# Tuning a minibinder against a cold-shock domain

The target was a cold-shock domain (CSD)-containing protein from unclassified Gammaproteobacteria, and the binder was an 88-residue helical miniprotein.

Target sequence: MQHELEEGQTQGTVKWFSDKKGFGFICADEYEGDIFVHHKDIVGKGFRKLLVGQQVSFVAIDGDRGVQASEVRILA

Starting design: SRLVRRLRRLLRRLKRSRSRRRQRRYIRRIIRGGRDYDRFVERYGAEAVPKETREALEDIYRDFSIFYQNNFKNDNPELHAEFMRLLQ

Here is the predicted structure of the unmutated complex.
């Protein structure tokens, strides 16, 4: 199934996510390293968490600690 | 807080070190600090820790985890298992 991405968005796969600590990492073909994601950057209400292997869209931000994900959405 | 200052110092030393053996020692000490903190919170509740201290520790462990993931995830399987146990 192909997901359409808005401009500036990247598709990736959740590598792992810690519910306890509220963060994790995503991998994507466009990026050599793992991409940090914080639970506050997951779009939506309720439990903002991710599961290993989920496909997500996100906006990559180049921060002082490396590339980080923002506007993270779980893809169907 | 003494824990926050100690962990910040350890993280700075980790980032500056060029010795893998020394880096692994710093990593284990930071991991231990996080496990000790988690046990404290489990026993006494998060409200027993000042808000500023909780926020500083969250920032330290985010920064530590990013550094670890980018530089050490494939360094030593046993160390990686320790890291993952801290974050699960």
């Amino acid at each position: 199934m192909q997901h359409e991405l808005e401009e500036g968005q990247t598709q990736g796969t959740v590598k792992w996510f810690s519910d306890k600590k509220g963060f994790g990492f995503i991998c994507a073909d466009e990026y050599e390293g793992d991409i940090f994601v914080h639970h506050k950057d997951i779009v939506g209400k309720g439990f903002r968490k991710l599961l290993v292997g989920q496909q997500v869209s996100f906006v990559a931000i180049d921060g002082d600690r490396g590339v980080q994900a923002s506007e993270v959405r779980i893809l169907a | 807080s003494r824990l926050v200052r100690r962990l910040r110092r350890l993280l700075r030393r980790l980032k500056r070190s060029r010795s893998r053996r020394r880096q692994r020692r710093y990593i284990r000490r930071i991991i231990r600090g996080g496990r000790d903190y988690d046990r404290f919170v489990e026993r006494y509740g998060a409200e027993a820790v000042p808000k500023e201290t909780r926020e500083a520790l969250e920032d330290i462990y985010r920064d530590f985890s990013i550094f670890y993931q980018n530089n050490f995830k494939n360094d030593n399987p046993e160390l990686h298992a320790e890291f993952m146990r801290l974050l699960q």

The starting design lay across an aromatic patch on the target's strands, formed by W16, F23, F25 and F36. Binder helix 3 covered it with R62, S65, I66 and Q69, while F83, M84 and L87 of helix 4 gathered around target W16. At the edges, binder D38 formed salt bridges with target K20 and K21, binder D59 and D63 with target R65, and binder K73 with target D34.

All structures, and all verdicts on whether binding rose, fell or held, came from computation rather than experiment. Each mutant was built on the current lead, initially the starting design, and compared with it.

## Helix 3 and the helix 2 salt bridges

The first mutant combined S65→T and N70→D in helix 3, and the predicted outcome was a decline in binding. S65 had rested against target F23, while N70 only grazed target D34 and R65. The mutant could not be placed reliably on the target. A new acid near target D34 may have been repelled, or the branched threonine may have fitted poorly; the pair could not be separated.

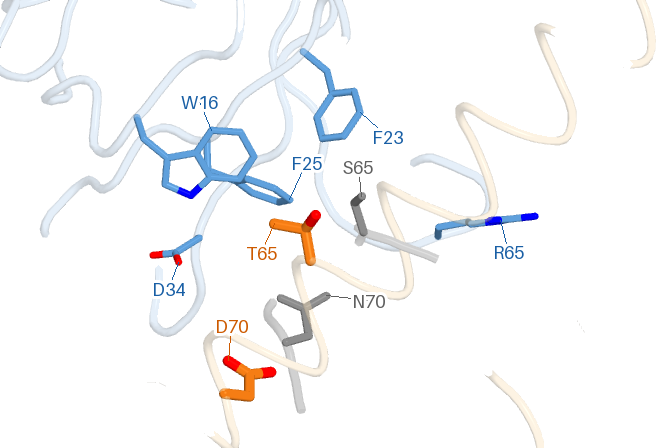
S65→T and N70→D near target W16, F23, F25, D34 and R65, with old side chains in gray, new ones in orange and target residues in blue. Only one of the repeated predictions is pictured each time, with dashes for its possible hydrogen bonds; the text follows the consensus of the predictions, so the two can differ.

Carrying D38→W in helix 2, the binder was predicted to attach less firmly. The aspartate had paired with two lysines on a target loop, K20 and K21. Tryptophan offers bulk but no negative charge, and no dependable pose emerged, suggesting that those salt bridges mattered.

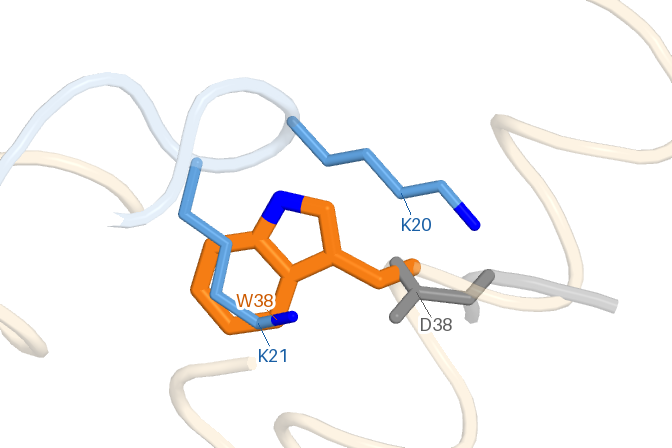
D38→W beside target K20 and K21.

## Helix 4 and its surroundings

Next came L86→V, which hurt predicted binding and left the binder's position uncertain. L86 had only brushed target K20 and K21, so its contacts did not explain the loss. Valine branches close to the backbone and favors helices less than leucine does, which might have unsettled helix 4.

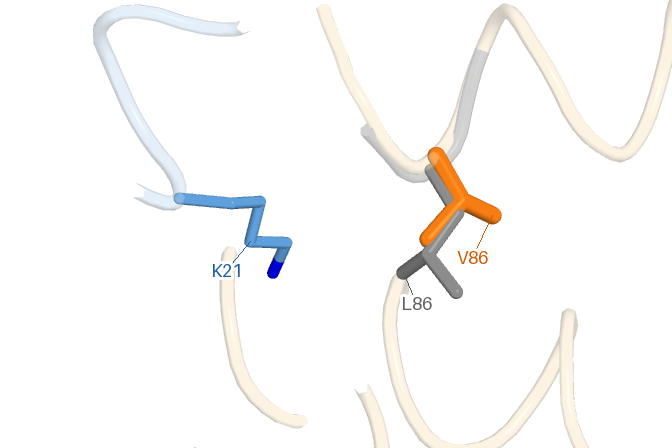
L86→V near target K21.

Given M84→Y and L87→A together, the mutant was expected to fall short of the current lead. Both original residues had packed against target W16, and L87 also reached K21 and F23 and made a backbone hydrogen bond to S18. No trustworthy complex was obtained. A rigid ring at 84 could have crowded the tryptophan, or alanine at 87 could have left it poorly covered.

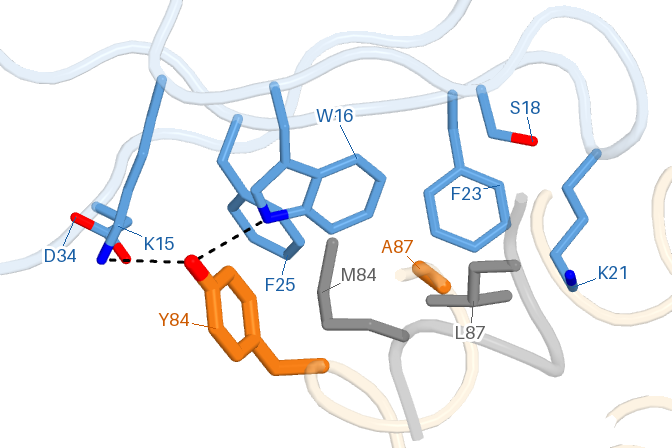
M84→Y and L87→A with target K15, W16, S18, K21, F23, F25 and D34.

The binder's terminal residue was changed by Q88→P, and computed binding declined. The glutamine had made only glancing contact with target S18 and K20, and the mutant had no well-defined pose. Those contacts explained little, although proline restricts the backbone and may have distorted the end of helix 4.

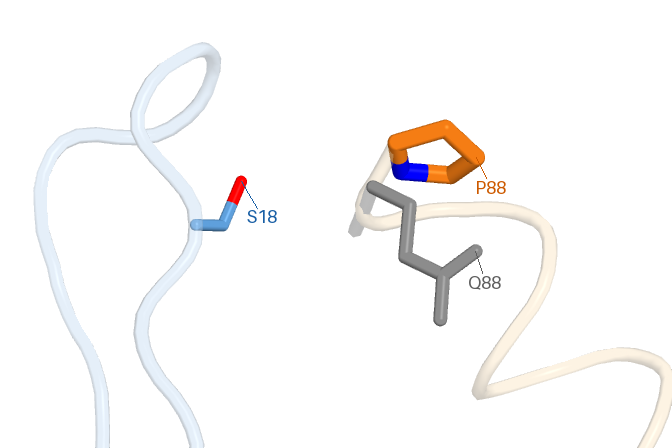
Q88→P near target S18.

With D38→T, back in helix 2, the binder was expected to hold the target less firmly. Threonine is small and polar, yet like tryptophan it gave no reliable pose. Two such different replacements pointed to a shared cause, the loss of the charge that paired with target K20 and K21.

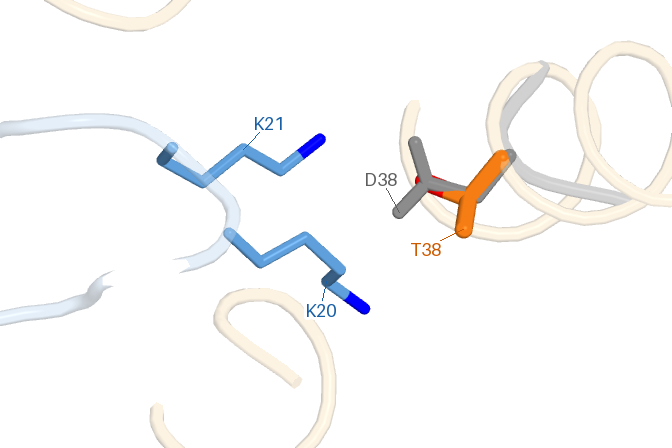
D38→T beside target K20 and K21, with the mutant laid onto the earlier design's pose.

The following mutant carried F83→A in helix 4, which was predicted to harm binding. The phenylalanine had packed on target W16, and without it the model could not settle on a placement. A methyl group probably could not replace the broad nonpolar surface that one aromatic ring offers another.

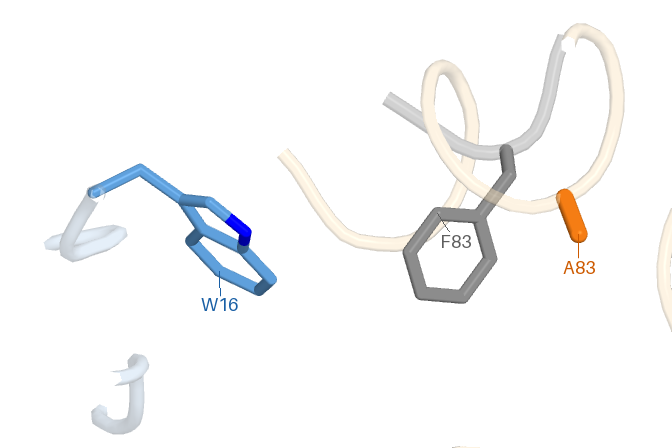
F83→A next to target W16.

Given L87→E, the mutant was expected to trail the current lead. Leucine had lain against target W16, K21 and F23, whereas the glutamate version yielded no credible pose. Despite the nearby lysine, the cost of stripping water from a charge beside two aromatic rings likely outweighed any attraction.

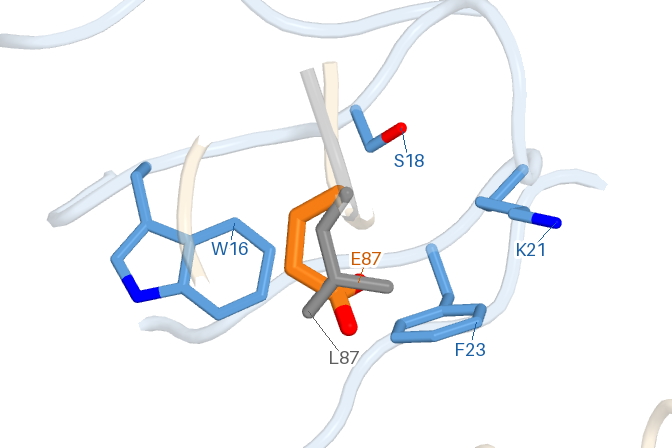
L87→E among target W16, S18, K21 and F23.

The same position then received L87→V, and the predicted result was an improvement. Valine kept the packing on target W16 and the backbone hydrogen bond to S18, but no longer reached K21 or F23. Elsewhere, binder N70 gained a hydrogen bond to the backbone of target D34. A shorter side chain that was still nonpolar may have let the helices seat better. This mutant became the current lead.

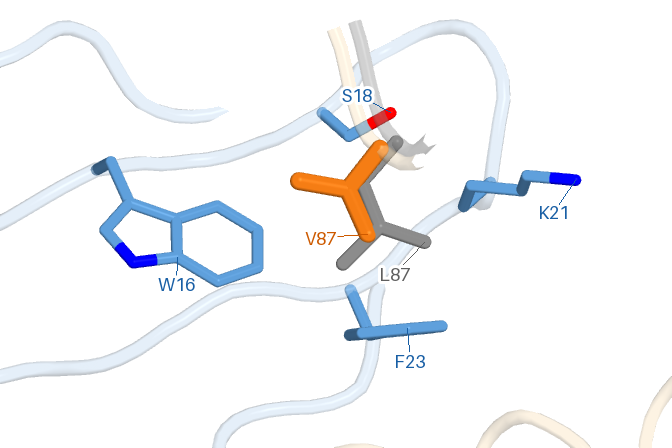
L87→V among target W16, S18, K21 and F23.

## The central patch and its flanks

Carrying I66→P and Q69→K, the binder was predicted to attach far less firmly. I66 had packed on target F25, F36 and R65, while Q69 lay against W16, F25 and D34 and hydrogen-bonded to W16 and D34. The mutant had no convincing pose. Proline tends to break a helix, and lysine cannot accept hydrogen bonds as glutamine does, so either mutation could have been responsible.

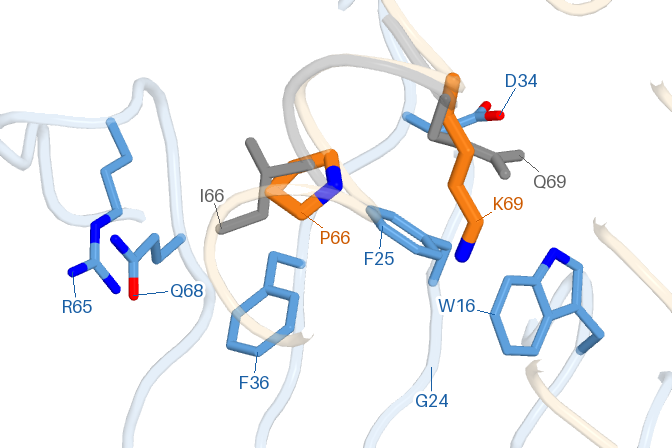
I66→P and Q69→K with target W16, G24, F25, D34, F36, R65 and Q68, the mutant laid onto the earlier design's pose.

Another mutant joined D38→T with V87→I, and predicted binding suffered badly, with no reliable placement. D38→T removed the charge facing target K20 and K21 and had already been unfavorable alone. Isoleucine added a carbon where valine met target W16, but its own effect could not be read from this pairing.

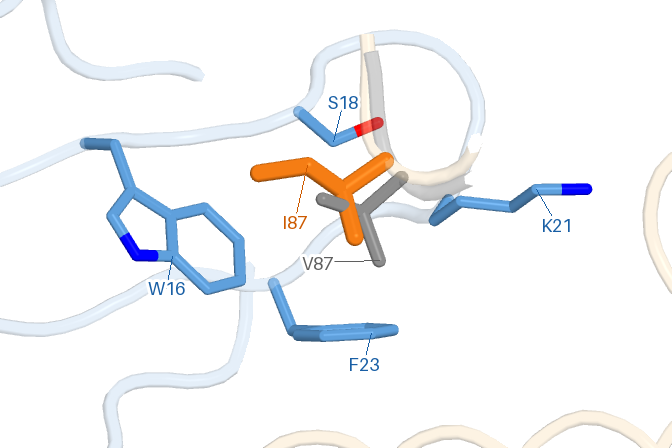
V87→I among target W16, S18, K21 and F23.

Given D38→L and Q69→E, the mutant was expected to fall far short of the current lead. Its pose could not be established. Leucine again removed the partner for target K20 and K21, while glutamate put a negative charge where glutamine had hydrogen-bonded to target D34. Both changes were plausibly unfavorable, though their shares remained unknown.

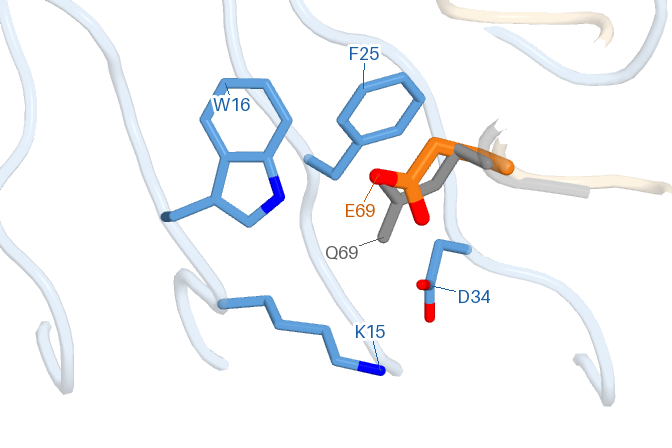
Q69→E near target K15, W16, F25 and D34, with the mutant laid onto the earlier design's pose.

## Helix 3 along the aromatic face

The mutation S65→W brought a decline in computed binding. Serine had touched target F23; tryptophan instead packed on K15, W16 and F25 and hydrogen-bonded to D34. The whole binder shifted, however. Its Y37 gained packing on target K21, and its D38 and V41 on K20, but D38 lost the salt bridge to K20, D63 stopped packing on target R65, and I66 left target F25. The large ring apparently bought its contacts by displacing more useful ones.

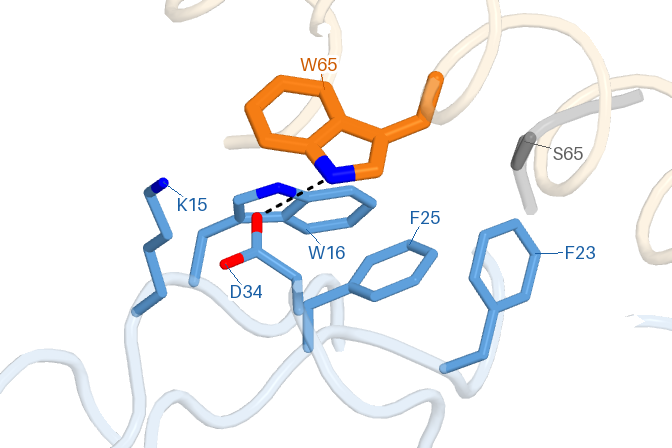
S65→W with target K15, W16, F23, F25 and D34.

With Y61→L, the binder was predicted to attach more firmly. Tyrosine had scarcely reached target F23, whereas leucine packed against both F23 and K21. The more compact side chain presumably fitted better between the ring and the lysine's nonpolar stem. The mutant, which also carried V87, took over as the current lead.

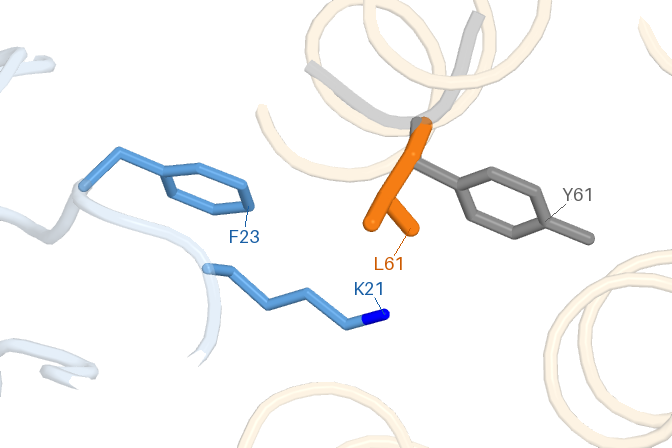
Y61→L beside target K21 and F23.

## Contacts around the rim

Then came V87→E in helix 4, which severely hurt predicted binding. Valine had packed on target W16 and made the backbone hydrogen bond to S18; with glutamate, the binder's placement again became uncertain. This echoed L87→E and supported the inference that a negative charge was unwelcome beside the tryptophan.

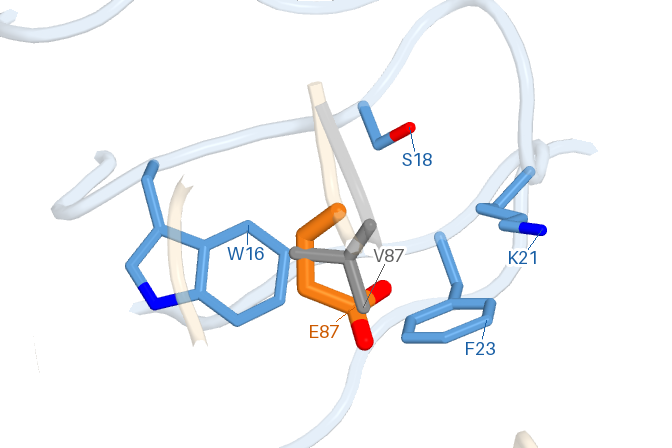
V87→E among target W16, S18, K21 and F23.

Given D63→F in helix 3, the mutant was expected to roughly equal the current lead. Aspartate had both packed on target R65 and formed a salt bridge with it, and phenylalanine kept only the packing. An aromatic ring can lie favorably against arginine, and binder D59 offered another acid nearby, which may explain the tolerance. The current lead retained D63.

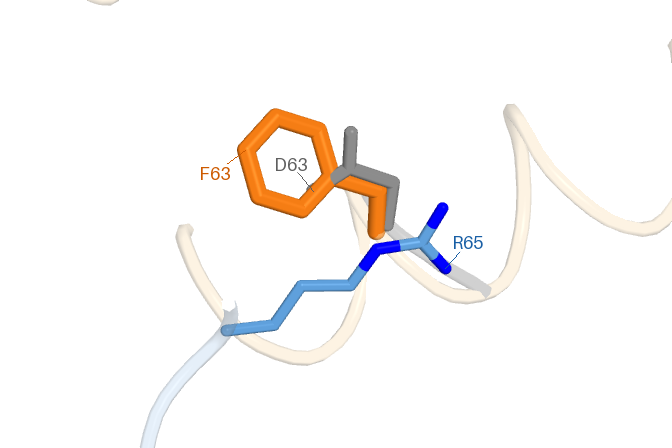
D63→F next to target R65.

Two mutations, R62→I and Q88→H, were made together, and the predicted outcome was a large improvement. R62 had packed on target F23 and F36 while holding its positive charge close to target R65. Isoleucine preserved the packing without that likely repulsion. At the binder's tip, Q88 had only skimmed target W16, F17, S18 and K20, whereas histidine packed on W16 and S18. Neither mutation was tested alone, so the credit stayed with the pair, and both entered the current lead.

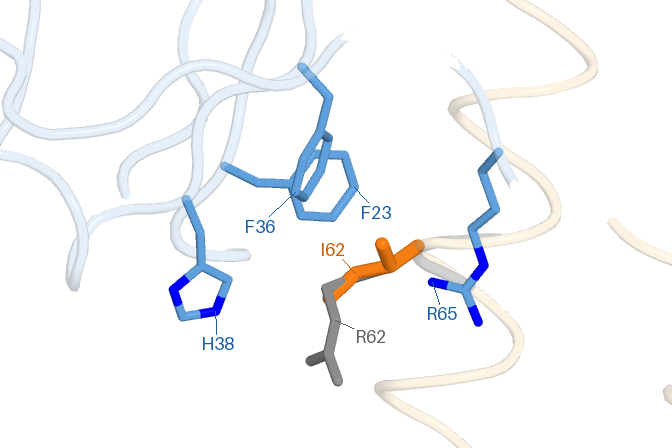
R62→I with target F23, F36, H38 and R65.

Carrying K73→V, in the loop after helix 3, the binder was predicted to attach about as firmly as before. Lysine had formed a salt bridge with target D34 but also sat near the like-charged target K15. Valine made no lasting contact, while binder S65 gained packing on target F25. Losing an attraction and a repulsion together may have balanced out, and the current lead kept K73.

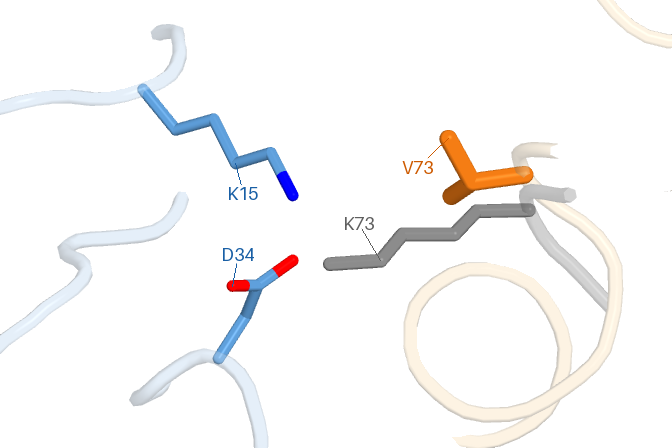
K73→V near target K15 and D34.

## Helix 3 over the phenylalanines

The mutation I66→A was predicted to damage binding greatly. Isoleucine had spanned target F25, F36 and R65; alanine still touched F25 and R65 but no longer reached F36. Binder E58 gained a hydrogen bond to target H38 and binder I62 gained packing on target R65, while binder D38 lost its salt bridge to target K20. The new contacts apparently could not make up for that loss and the thinner cover on the aromatic patch. The mutation was not kept.

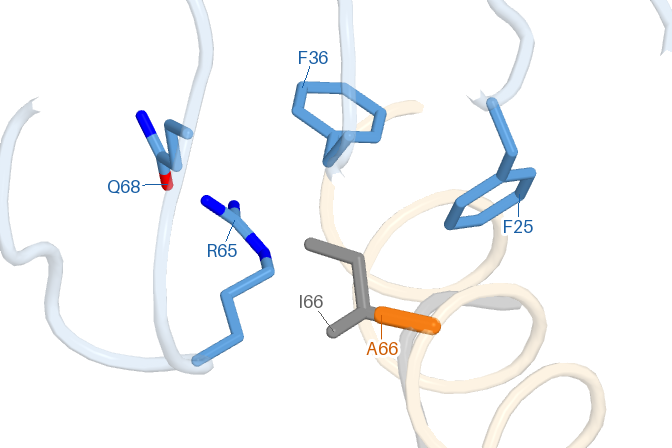
I66→A with target F25, F36, R65 and Q68.

## What the target wants from a binder

The best design carried Y61→L, R62→I, L87→V and Q88→H. It had a confidently modelled interface and was predicted to bind far better than the starting design.

Final design: SRLVRRLRRLLRRLKRSRSRRRQRRYIRRIIRGGRDYDRFVERYGAEAVPKETREALEDILIDFSIFYQNNFKNDNPELHAEFMRLVH

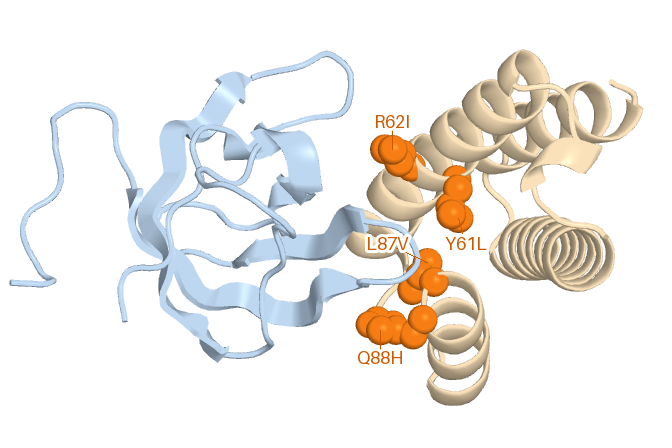
The whole final complex, with the target in pale blue, the binder in pale orange and side chains that differ from the start as orange spheres.

The predictions favored well-fitted nonpolar side chains over the target's aromatic patch. On helix 3, that meant leucine at 61 against target K21 and F23, and isoleucine at 66 across target F25 and F36. On helix 4, it meant phenylalanine at 83 and a compact valine at 87 against target W16. Isoleucine at 62 and histidine at 88 were favored as a pair. M84 and the hydrogen-bonding Q69 also met target W16, although they were changed only alongside other residues.

Charge counted unevenly. The predictions favored an acid at binder position 38, facing target K20 and K21, and every mutant lacking it fared worse. The salt bridges made by binder D63 and K73 could each be given up with little predicted effect.

The changes to avoid were glutamate at 87, alanine at 66 or 83, and the bulk of tryptophan at 65, which moved the whole binder. Valine at 86 and proline at 88 were also disfavored, even though the residues they replaced hardly met the target. Overall, the models preferred a binder that covered the aromatic face snugly and kept a negative charge beside the target's lysine pair.